The target is a YbaB/EbfC family DNA-binding protein from Deinococcus, or possibly one domain of it. Its binding site brings together the end of a helix, neighbouring strands and several loops, mixing hydrophobic side chains with charged ones.

Target sequence: MDLQEAQSAFESAFNAQQHGREGLNVAAQVSGGTFQVSVRFQDVDTERGFDVVAEPLASEHRSGEQLGQEVAEVVKRELMYGQLPARDEQGDFRRIVV

The starting design is a 79-residue minibinder: MMTEREVREFVRRELKKLIREAKEKGNDLSSIDLPQLIEDGIEYLVNILRQAENGDISETELRFRLNFFLGEAEELLSQ

Predicted starting complex, target first:
């Protein structure tokens, strides 16, 4: 699994205009064998959002391109239909594992 | 805050504008149920408006979701 390919595919699939919309920050990164996308929305004084996490060992049947595209669809679906919660009591944002 | 009627009219107007623009560009819209796209968009944004009226989301989040929806619709119509 090429996680850099997944990052590139995500960035390709996620519309740049939506990525750059005021208050919205979407960042994809690869670290420690994990591909993760953080989604943050600044709601006046409250930061809201979630993370989407993909572990490549569980995803051996997907190419990097497929994984990146699937994560982009999850992000879009959550931005359309999901909640944008603030951090929990531990300071963590909601995590969605794919 | 916009009324439900104003949201319905705004969403219909904006989606019809996007559809017209996509047709002028020569985009192939034959696979898209355009009347259903408009009705789904109206239903979605009326629901978001109701959440804002209930205080469940802020006006800032309402505006973000409206603009995000319109961006997604424009992307769909560009395929």
């Amino acid at each position: 699994m090429d996680l850099q390919e997944a990052q590139s595919a995500f960035e390709s699939a996620f519309n740049a205009q939506q990525h750059g919309r005021e208050g919205l920050n979407v960042a994809a990164q690869v670290s420690g064998g994990t591909f993760q996308v953080s989604v943050r929305f600044q709601d006046v004084d409250t930061e809201r959002g979630f993370d989407v996490v993909a572990e490549p060992l569980a995803s051996e049947h997907r190419s990097g391109e497929q994984l990146g595209q699937e994560v982009a669809e999850v992000v879009k679906r959550e931005l359309m239909y999901g909640q944008l919660p603030a951090r929990d009591e531990q300071g963590d944002f909601r995590r969605i594992v794919v | 805050m916009m009324t439900e009627r104003e949201v319905r009219e705004f969403v219909r107007r904006e989606l019809k504008k996007l559809i017209r623009e996509a047709k002028e560009k020569g985009n192939d819209l034959s696979s898209i149920d355009l009347p259903q796209l408009i009705e789904d968009g109206i239903e979605y944004l009326v629901n978001i408006l109701r959440q804002a009226e209930n205080g469940d989301i802020s006006e800032t989040e309402l505006r973000f979701r409206l603009n995000f929806f319109l961006g997604e619709a424009e992307e769909l119509l560009s395929q």

All structures and binding outcomes here are computed predictions, with no measurements behind them. Each step makes a few replacements in the parent, meaning the best binder so far.

## Step 1: L45G and N67W

Do L45G and N67W reduce the binder's affinity? No, they are predicted to raise it, and both carry forward. Trp67 rests against target His19, whereas Asn67 makes a backbone hydrogen bond to target Arg21. Binder Thr60 also gains contact with target Phe41, and binder Phe68 with target Phe14 and Arg21. Position 45 has no steady target contact either way, so the added packing is a plausible cause, though neither replacement is tested alone.

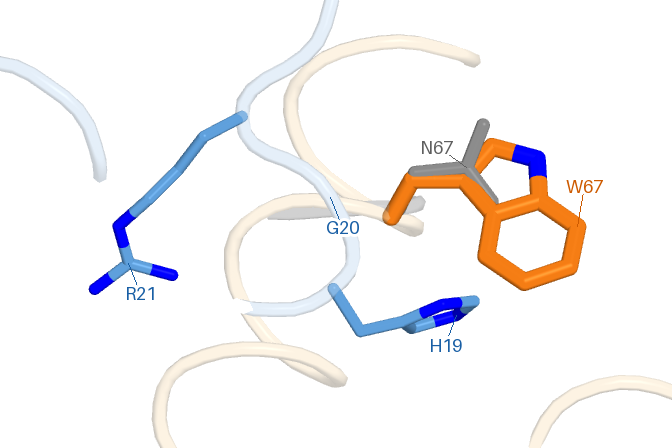
N67W beside target His19, Gly20 and Arg21, with the old side chain gray, the new one orange and target residues blue. These views use one predicted model apiece and draw its polar contacts as dashes; a bond that most other predictions lack is treated as absent in the text.

## Step 2: S58R and F68D

Where does the S58R, F68D variant stand against the parent? Far behind in predicted binding. In the parent, Ser58 hydrogen-bonds to target Asp43, while Phe68 lies against target Phe14, Arg21, Lys76, Leu79 and Met80. The variant cannot be placed reliably, but putting a small, charged side chain in that ring's place is probably costly.

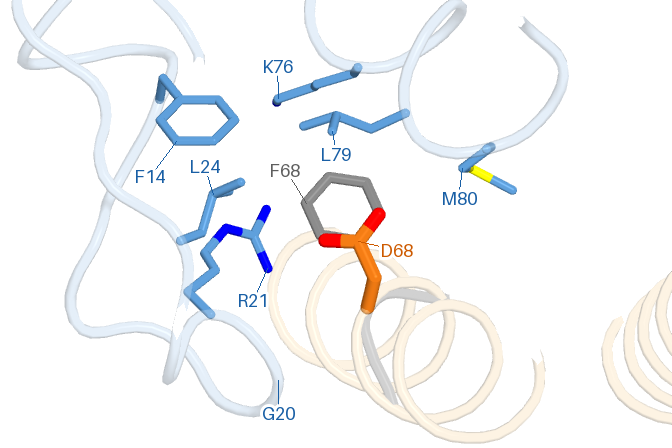
F68D laid onto the parent's pose, near target Phe14, Arg21, Lys76, Leu79 and Met80.

## Step 3: T60N and F64W

Does the T60N, F64W variant bind less well than the parent? Yes, less well in the prediction. Asn60 only grazes target Phe41, where threonine packs. Trp64 keeps target Phe41 and Leu79 but trades Leu24 for Glu22 and Leu84. Binder Glu72 also loses its salt bridge to target Arg21, suggesting that the fit shifts more widely.

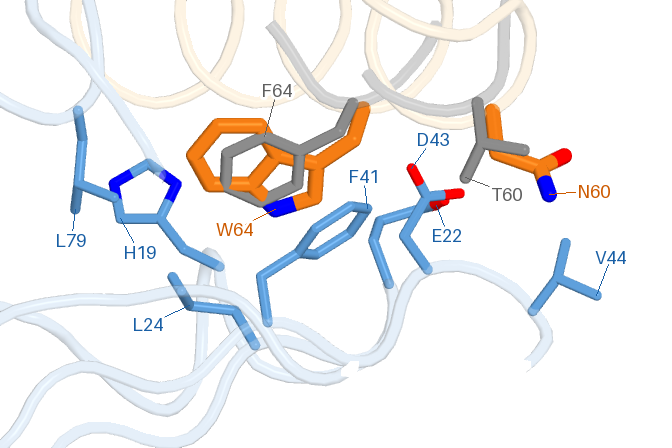
F64W and T60N with target Glu22, Leu24, Phe41, Asp43 and Leu79.

## Step 4: E61Y, F64L and E74H

What affinity change is expected from E61Y, F64L and E74H? A large decrease. Tyr61 removes a negative charge near target Asp43 and meets target Phe41 and Leu84, which looks helpful. However, Leu64 loses the phenylalanine's contact with target Leu79, and His74 gives up a marginal touch on the target. Poorer filling around position 64 may outweigh any gain.

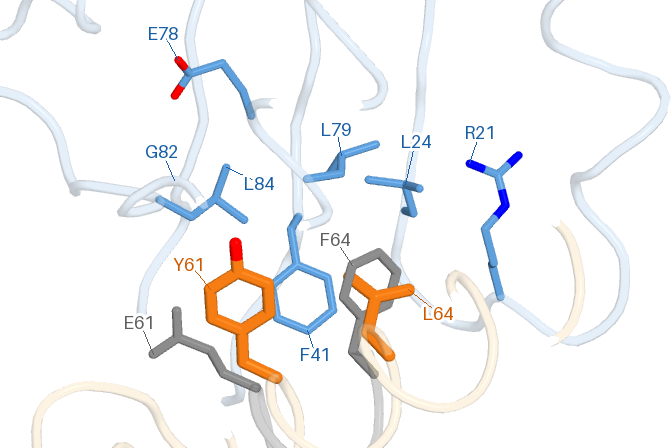
F64L and E61Y with target Leu24, Phe41, Leu79 and Leu84.

## Step 5: E61H, F64V and E72K

Is the E61H, F64V, E72K variant worth pursuing? No, it is predicted to bind far worse. No dependable pose emerges, so only the parent offers clues. Valine is much smaller than Phe64, and Lys72 puts a positive charge where glutamate pairs with target Arg21 and Lys76. Either could hurt.

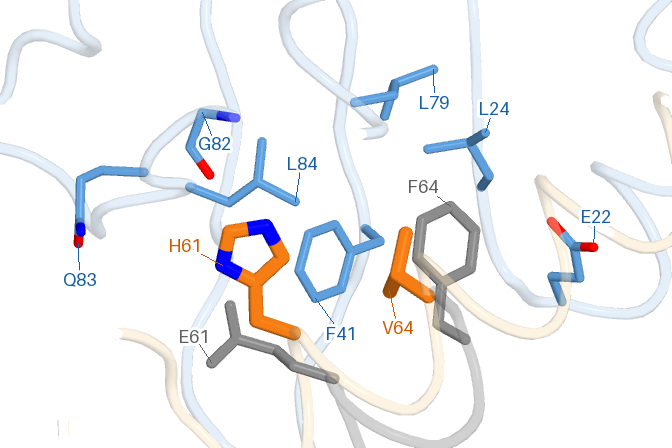
E61H and F64V with target Leu24, Phe41, Leu79 and Leu84.

## Step 6: S58M and L70R

Do S58M and L70R make the association less stable? Yes, the modelled complex is much less stable. Methionine cannot reproduce the hydrogen bond from binder Ser58 to target Asp43, and Arg70 loses leucine's faint contact with target His19. Binder Phe68 also leaves target Arg21. The small hydroxyl may help hold the binder's loop in place.

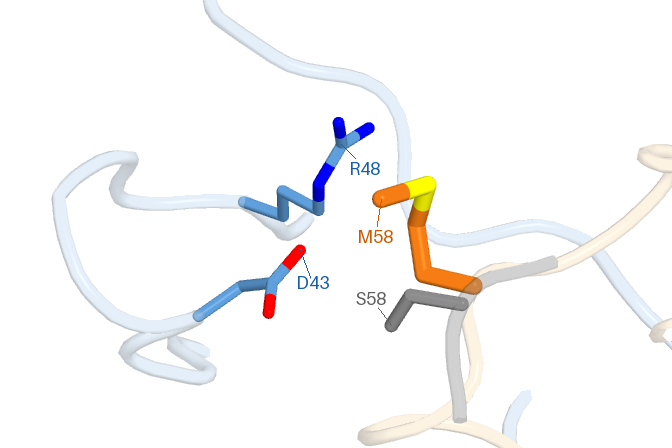
S58M beside target Asp43 and Arg48.

## Step 7: D56K, R65K and W67N

Do D56K, R65K and W67N lower affinity? No, predicted affinity rises, and this variant becomes the parent. Lys65 hydrogen-bonds to the target backbone at Leu79 and Gly82, where arginine uses Met80 and Gly82. Lys56 brushes target Gln83, and the restored Asn67 gives up packing on target His19. Meanwhile, binder Glu61 gains a salt bridge to target Arg48 and a hydrogen bond to the backbone of target Leu84, which may explain the improvement.

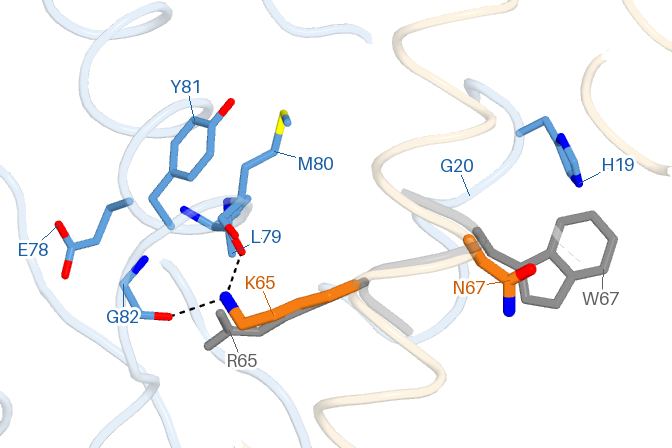
R65K and W67N with target His19, Gly20, Leu79, Met80 and Gly82.

## Step 8: Y44W and F68I

How does the Y44W, F68I variant compare with the parent? Its computed binding falls far behind. Binder Trp44 still lies against target Met80 and Tyr81 but lacks tyrosine's hydrogen bond to the Met80 backbone. Ile68 retains target Arg21 and Met80 while losing Phe14, Lys76 and Leu79. Being hydrophobic seems insufficient here without the ring's reach.

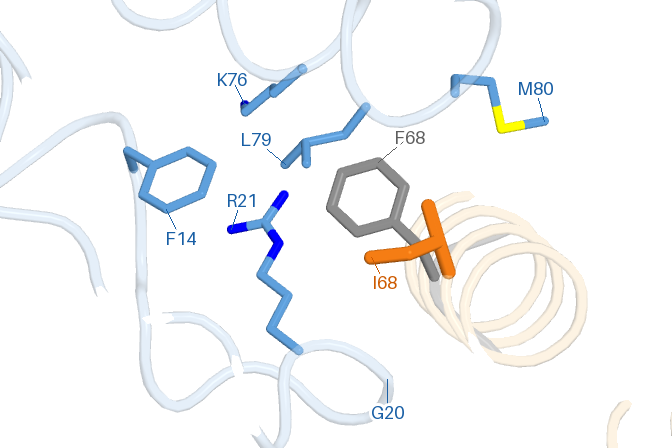
F68I among target Phe14, Arg21, Lys76, Leu79 and Met80.

## Step 9: Y44F, S58E and E61M

Does the Y44F, S58E, E61M variant bind less well? Yes, far less well by prediction. Each replacement removes a hydrogen bond: to target Met80, Asp43 and Leu84, respectively. Glu58 also brings a negative charge toward Asp43, and Met61 forfeits the salt bridge to target Arg48. The methionine's new packing apparently cannot compensate.

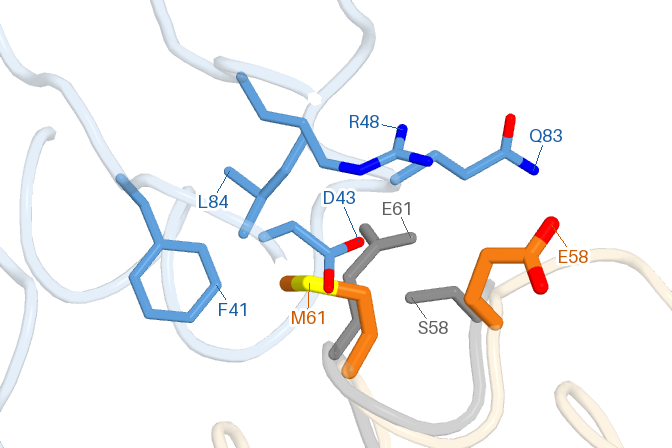
E61M and S58E with target Phe41, Asp43, Arg48 and Leu84.

## Step 10: I57Q and K65T

What should I57Q and K65T do to affinity? A large drop is predicted. Binder position 57 only skims the target either way, but Thr65 loses lysine's hydrogen bonds to the backbone of target Leu79 and Gly82. Carbonyls exposed at a helix end suit a long, positive donor, and threonine is probably too short to reach them.

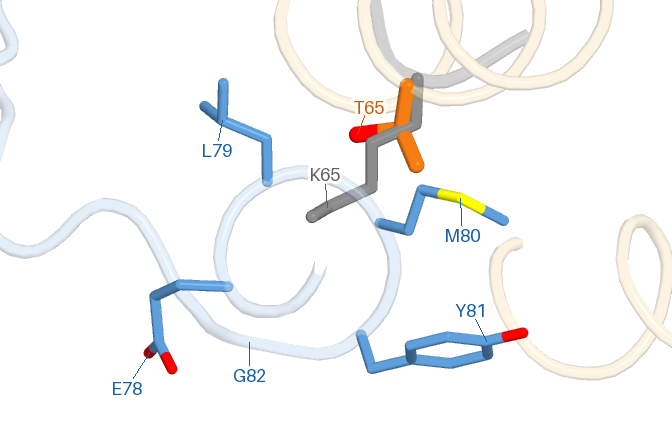
K65T beside target Leu79, Met80, Tyr81 and Gly82.

## Step 11: Q51L and F69M

Is the Q51L, F69M variant worth taking further? Yes, it is predicted to bind better, and it becomes the parent. Met69 rests on target Met80 as phenylalanine does, and Leu51 just reaches target Gln83. Binder Ile57, Glu61 and Gly71 gain contacts with target Gln83, Leu84 and Gln17, respectively, although Glu61 loses its salt bridge. A subtle repositioning may help, but the contacts give no clear cause.

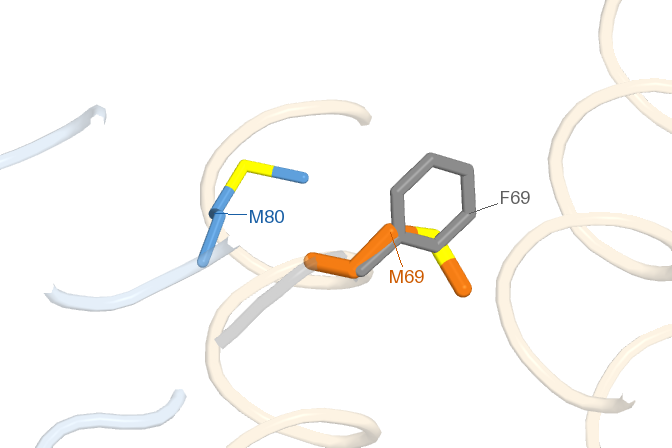
F69M beside target Met80.

## Step 12: I48V, N54D and E72M

Do I48V, N54D and E72M destabilize the association? No, computed stability is about the same, and the parent stays. Binder positions 48 and 54 have little or no target contact. Met72 trades salt bridges with target Arg21 and Lys76 for packing against target Met80, possibly an even exchange.

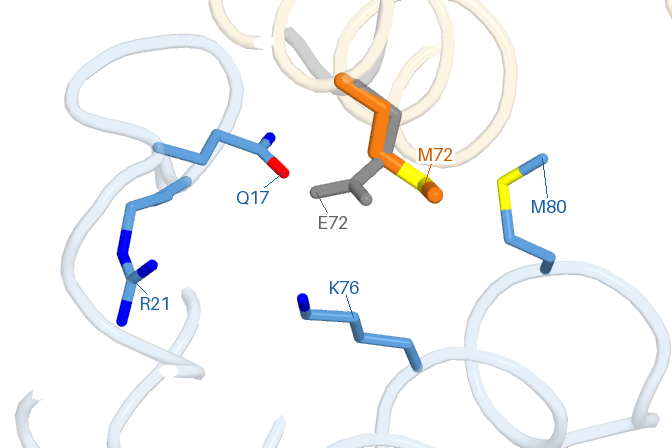
E72M with target Gln17, Arg21, Lys76 and Met80.

## Step 13: K65Y and N67L

Do K65Y and N67L reduce affinity? Yes, predicted affinity falls sharply. Tyr65 leans on target Leu79 and Leu84 but loses lysine's hydrogen bonds to the backbone, while binder position 67 stays peripheral. As in step 10, those bonds look hard to replace, even when packing is offered in return.

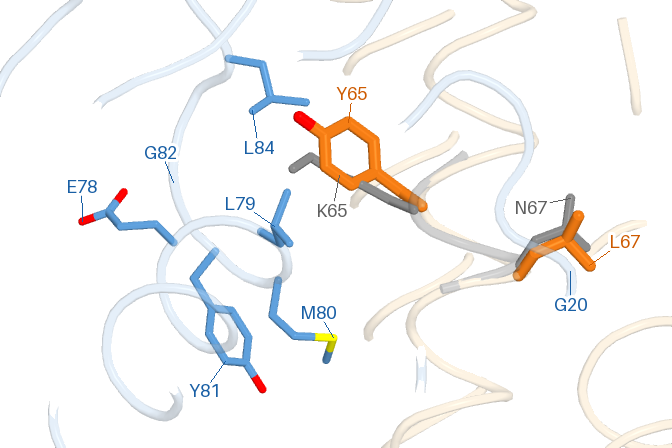
K65Y and N67L with target Gly20, Leu79, Gly82 and Leu84.

## Step 14: K56L and E72P

Where does the K56L, E72P variant stand? Level with the parent in predicted binding, so it is not adopted. Leu56 loosens contact with target Gln83, and Pro72 swaps glutamate's salt bridges for contact with target Met80. Proline usually strains a helix, so its tolerance suggests that this position is forgiving.

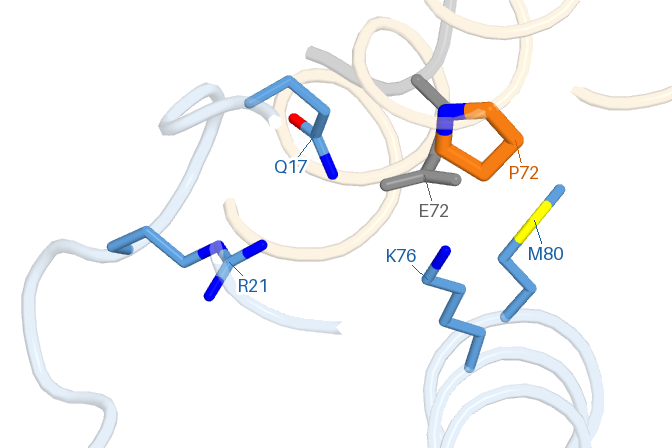
E72P with target Gln17, Arg21, Lys76 and Met80.

## Step 15: E61L, K65R and F68Q

Does the E61L, K65R, F68Q variant bind less well than the parent? Yes, its modelled binding is weaker. Arg65 bonds to the target backbone at Leu79, Met80 and Gly82, while Leu61 gains target Phe41 but loses the hydrogen bond to target Leu84. Gln68 replaces broad aromatic packing with a hydrogen bond to target Arg21, probably a poor trade.

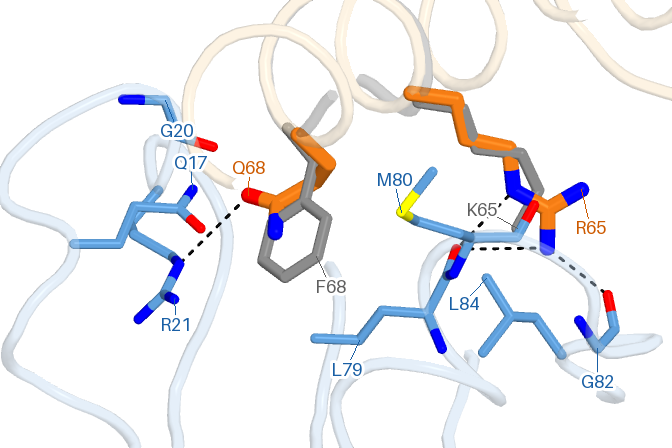
K65R and F68Q with target Arg21, Leu79, Met80 and Gly82.

## Step 16: E61W, F64V and M69I

What affinity change is expected from E61W, F64V and M69I? A steep decrease. Ile69 keeps contact with target Met80, but Val64 no longer reaches target Leu79. Trp61 spreads over target Leu24, Phe41, Leu79 and Leu84 while losing glutamate's hydrogen bond to the backbone. A nearby ring apparently cannot make up for these losses.

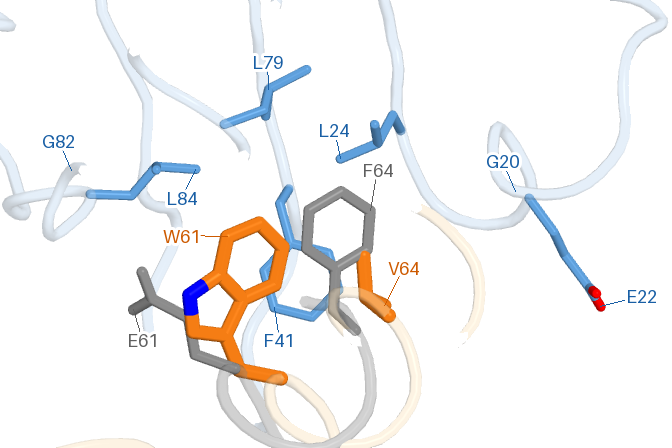
E61W and F64V with target Leu24, Phe41, Leu79 and Leu84.

## What this target wants

The best design comes from step 11. It carries L45G, Q51L, D56K, R65K and F69M, has a confidently modelled interface, and is predicted to bind far better than the start.

Its sequence: MMTEREVREFVRRELKKLIREAKEKGNDLSSIDLPQLIEDGIEYGVNILRLAENGKISETELRFKLNFMLGEAEELLSQ

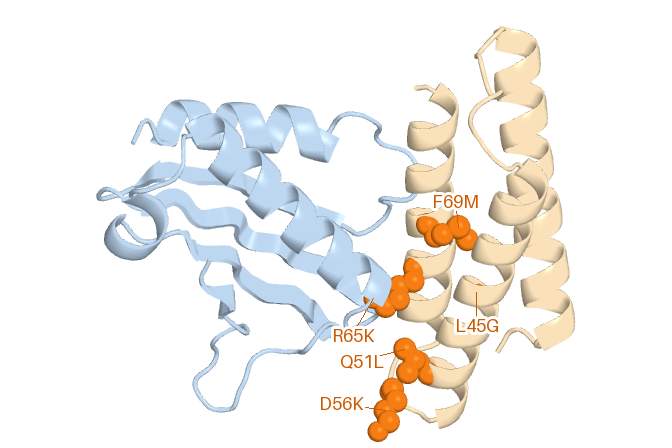
The whole final complex, with the target pale blue, the binder pale orange and side chains that differ from the start as orange spheres.

The predictions favor phenylalanines at binder positions 64 and 68, covering target Leu24, Phe41, Leu79 and Met80. Around them, they favor hydrogen-bonding side chains: lysine or arginine at 65 and tyrosine at 44 for the backbone at the target's helix end, serine at 58 for target Asp43, and glutamate at 61 for the backbone of target Leu84, despite the like charge nearby. Methionine suits binder position 69, while 72 accepts either salt bridges or nonpolar packing.

Because replacements always come in groups, these preferences are inferences. They argue against shrinking either phenylalanine or making it polar, enlarging binder positions 58 or 64, and trading the hydrogen bonds at 44, 61 or 65 for hydrophobic contact alone.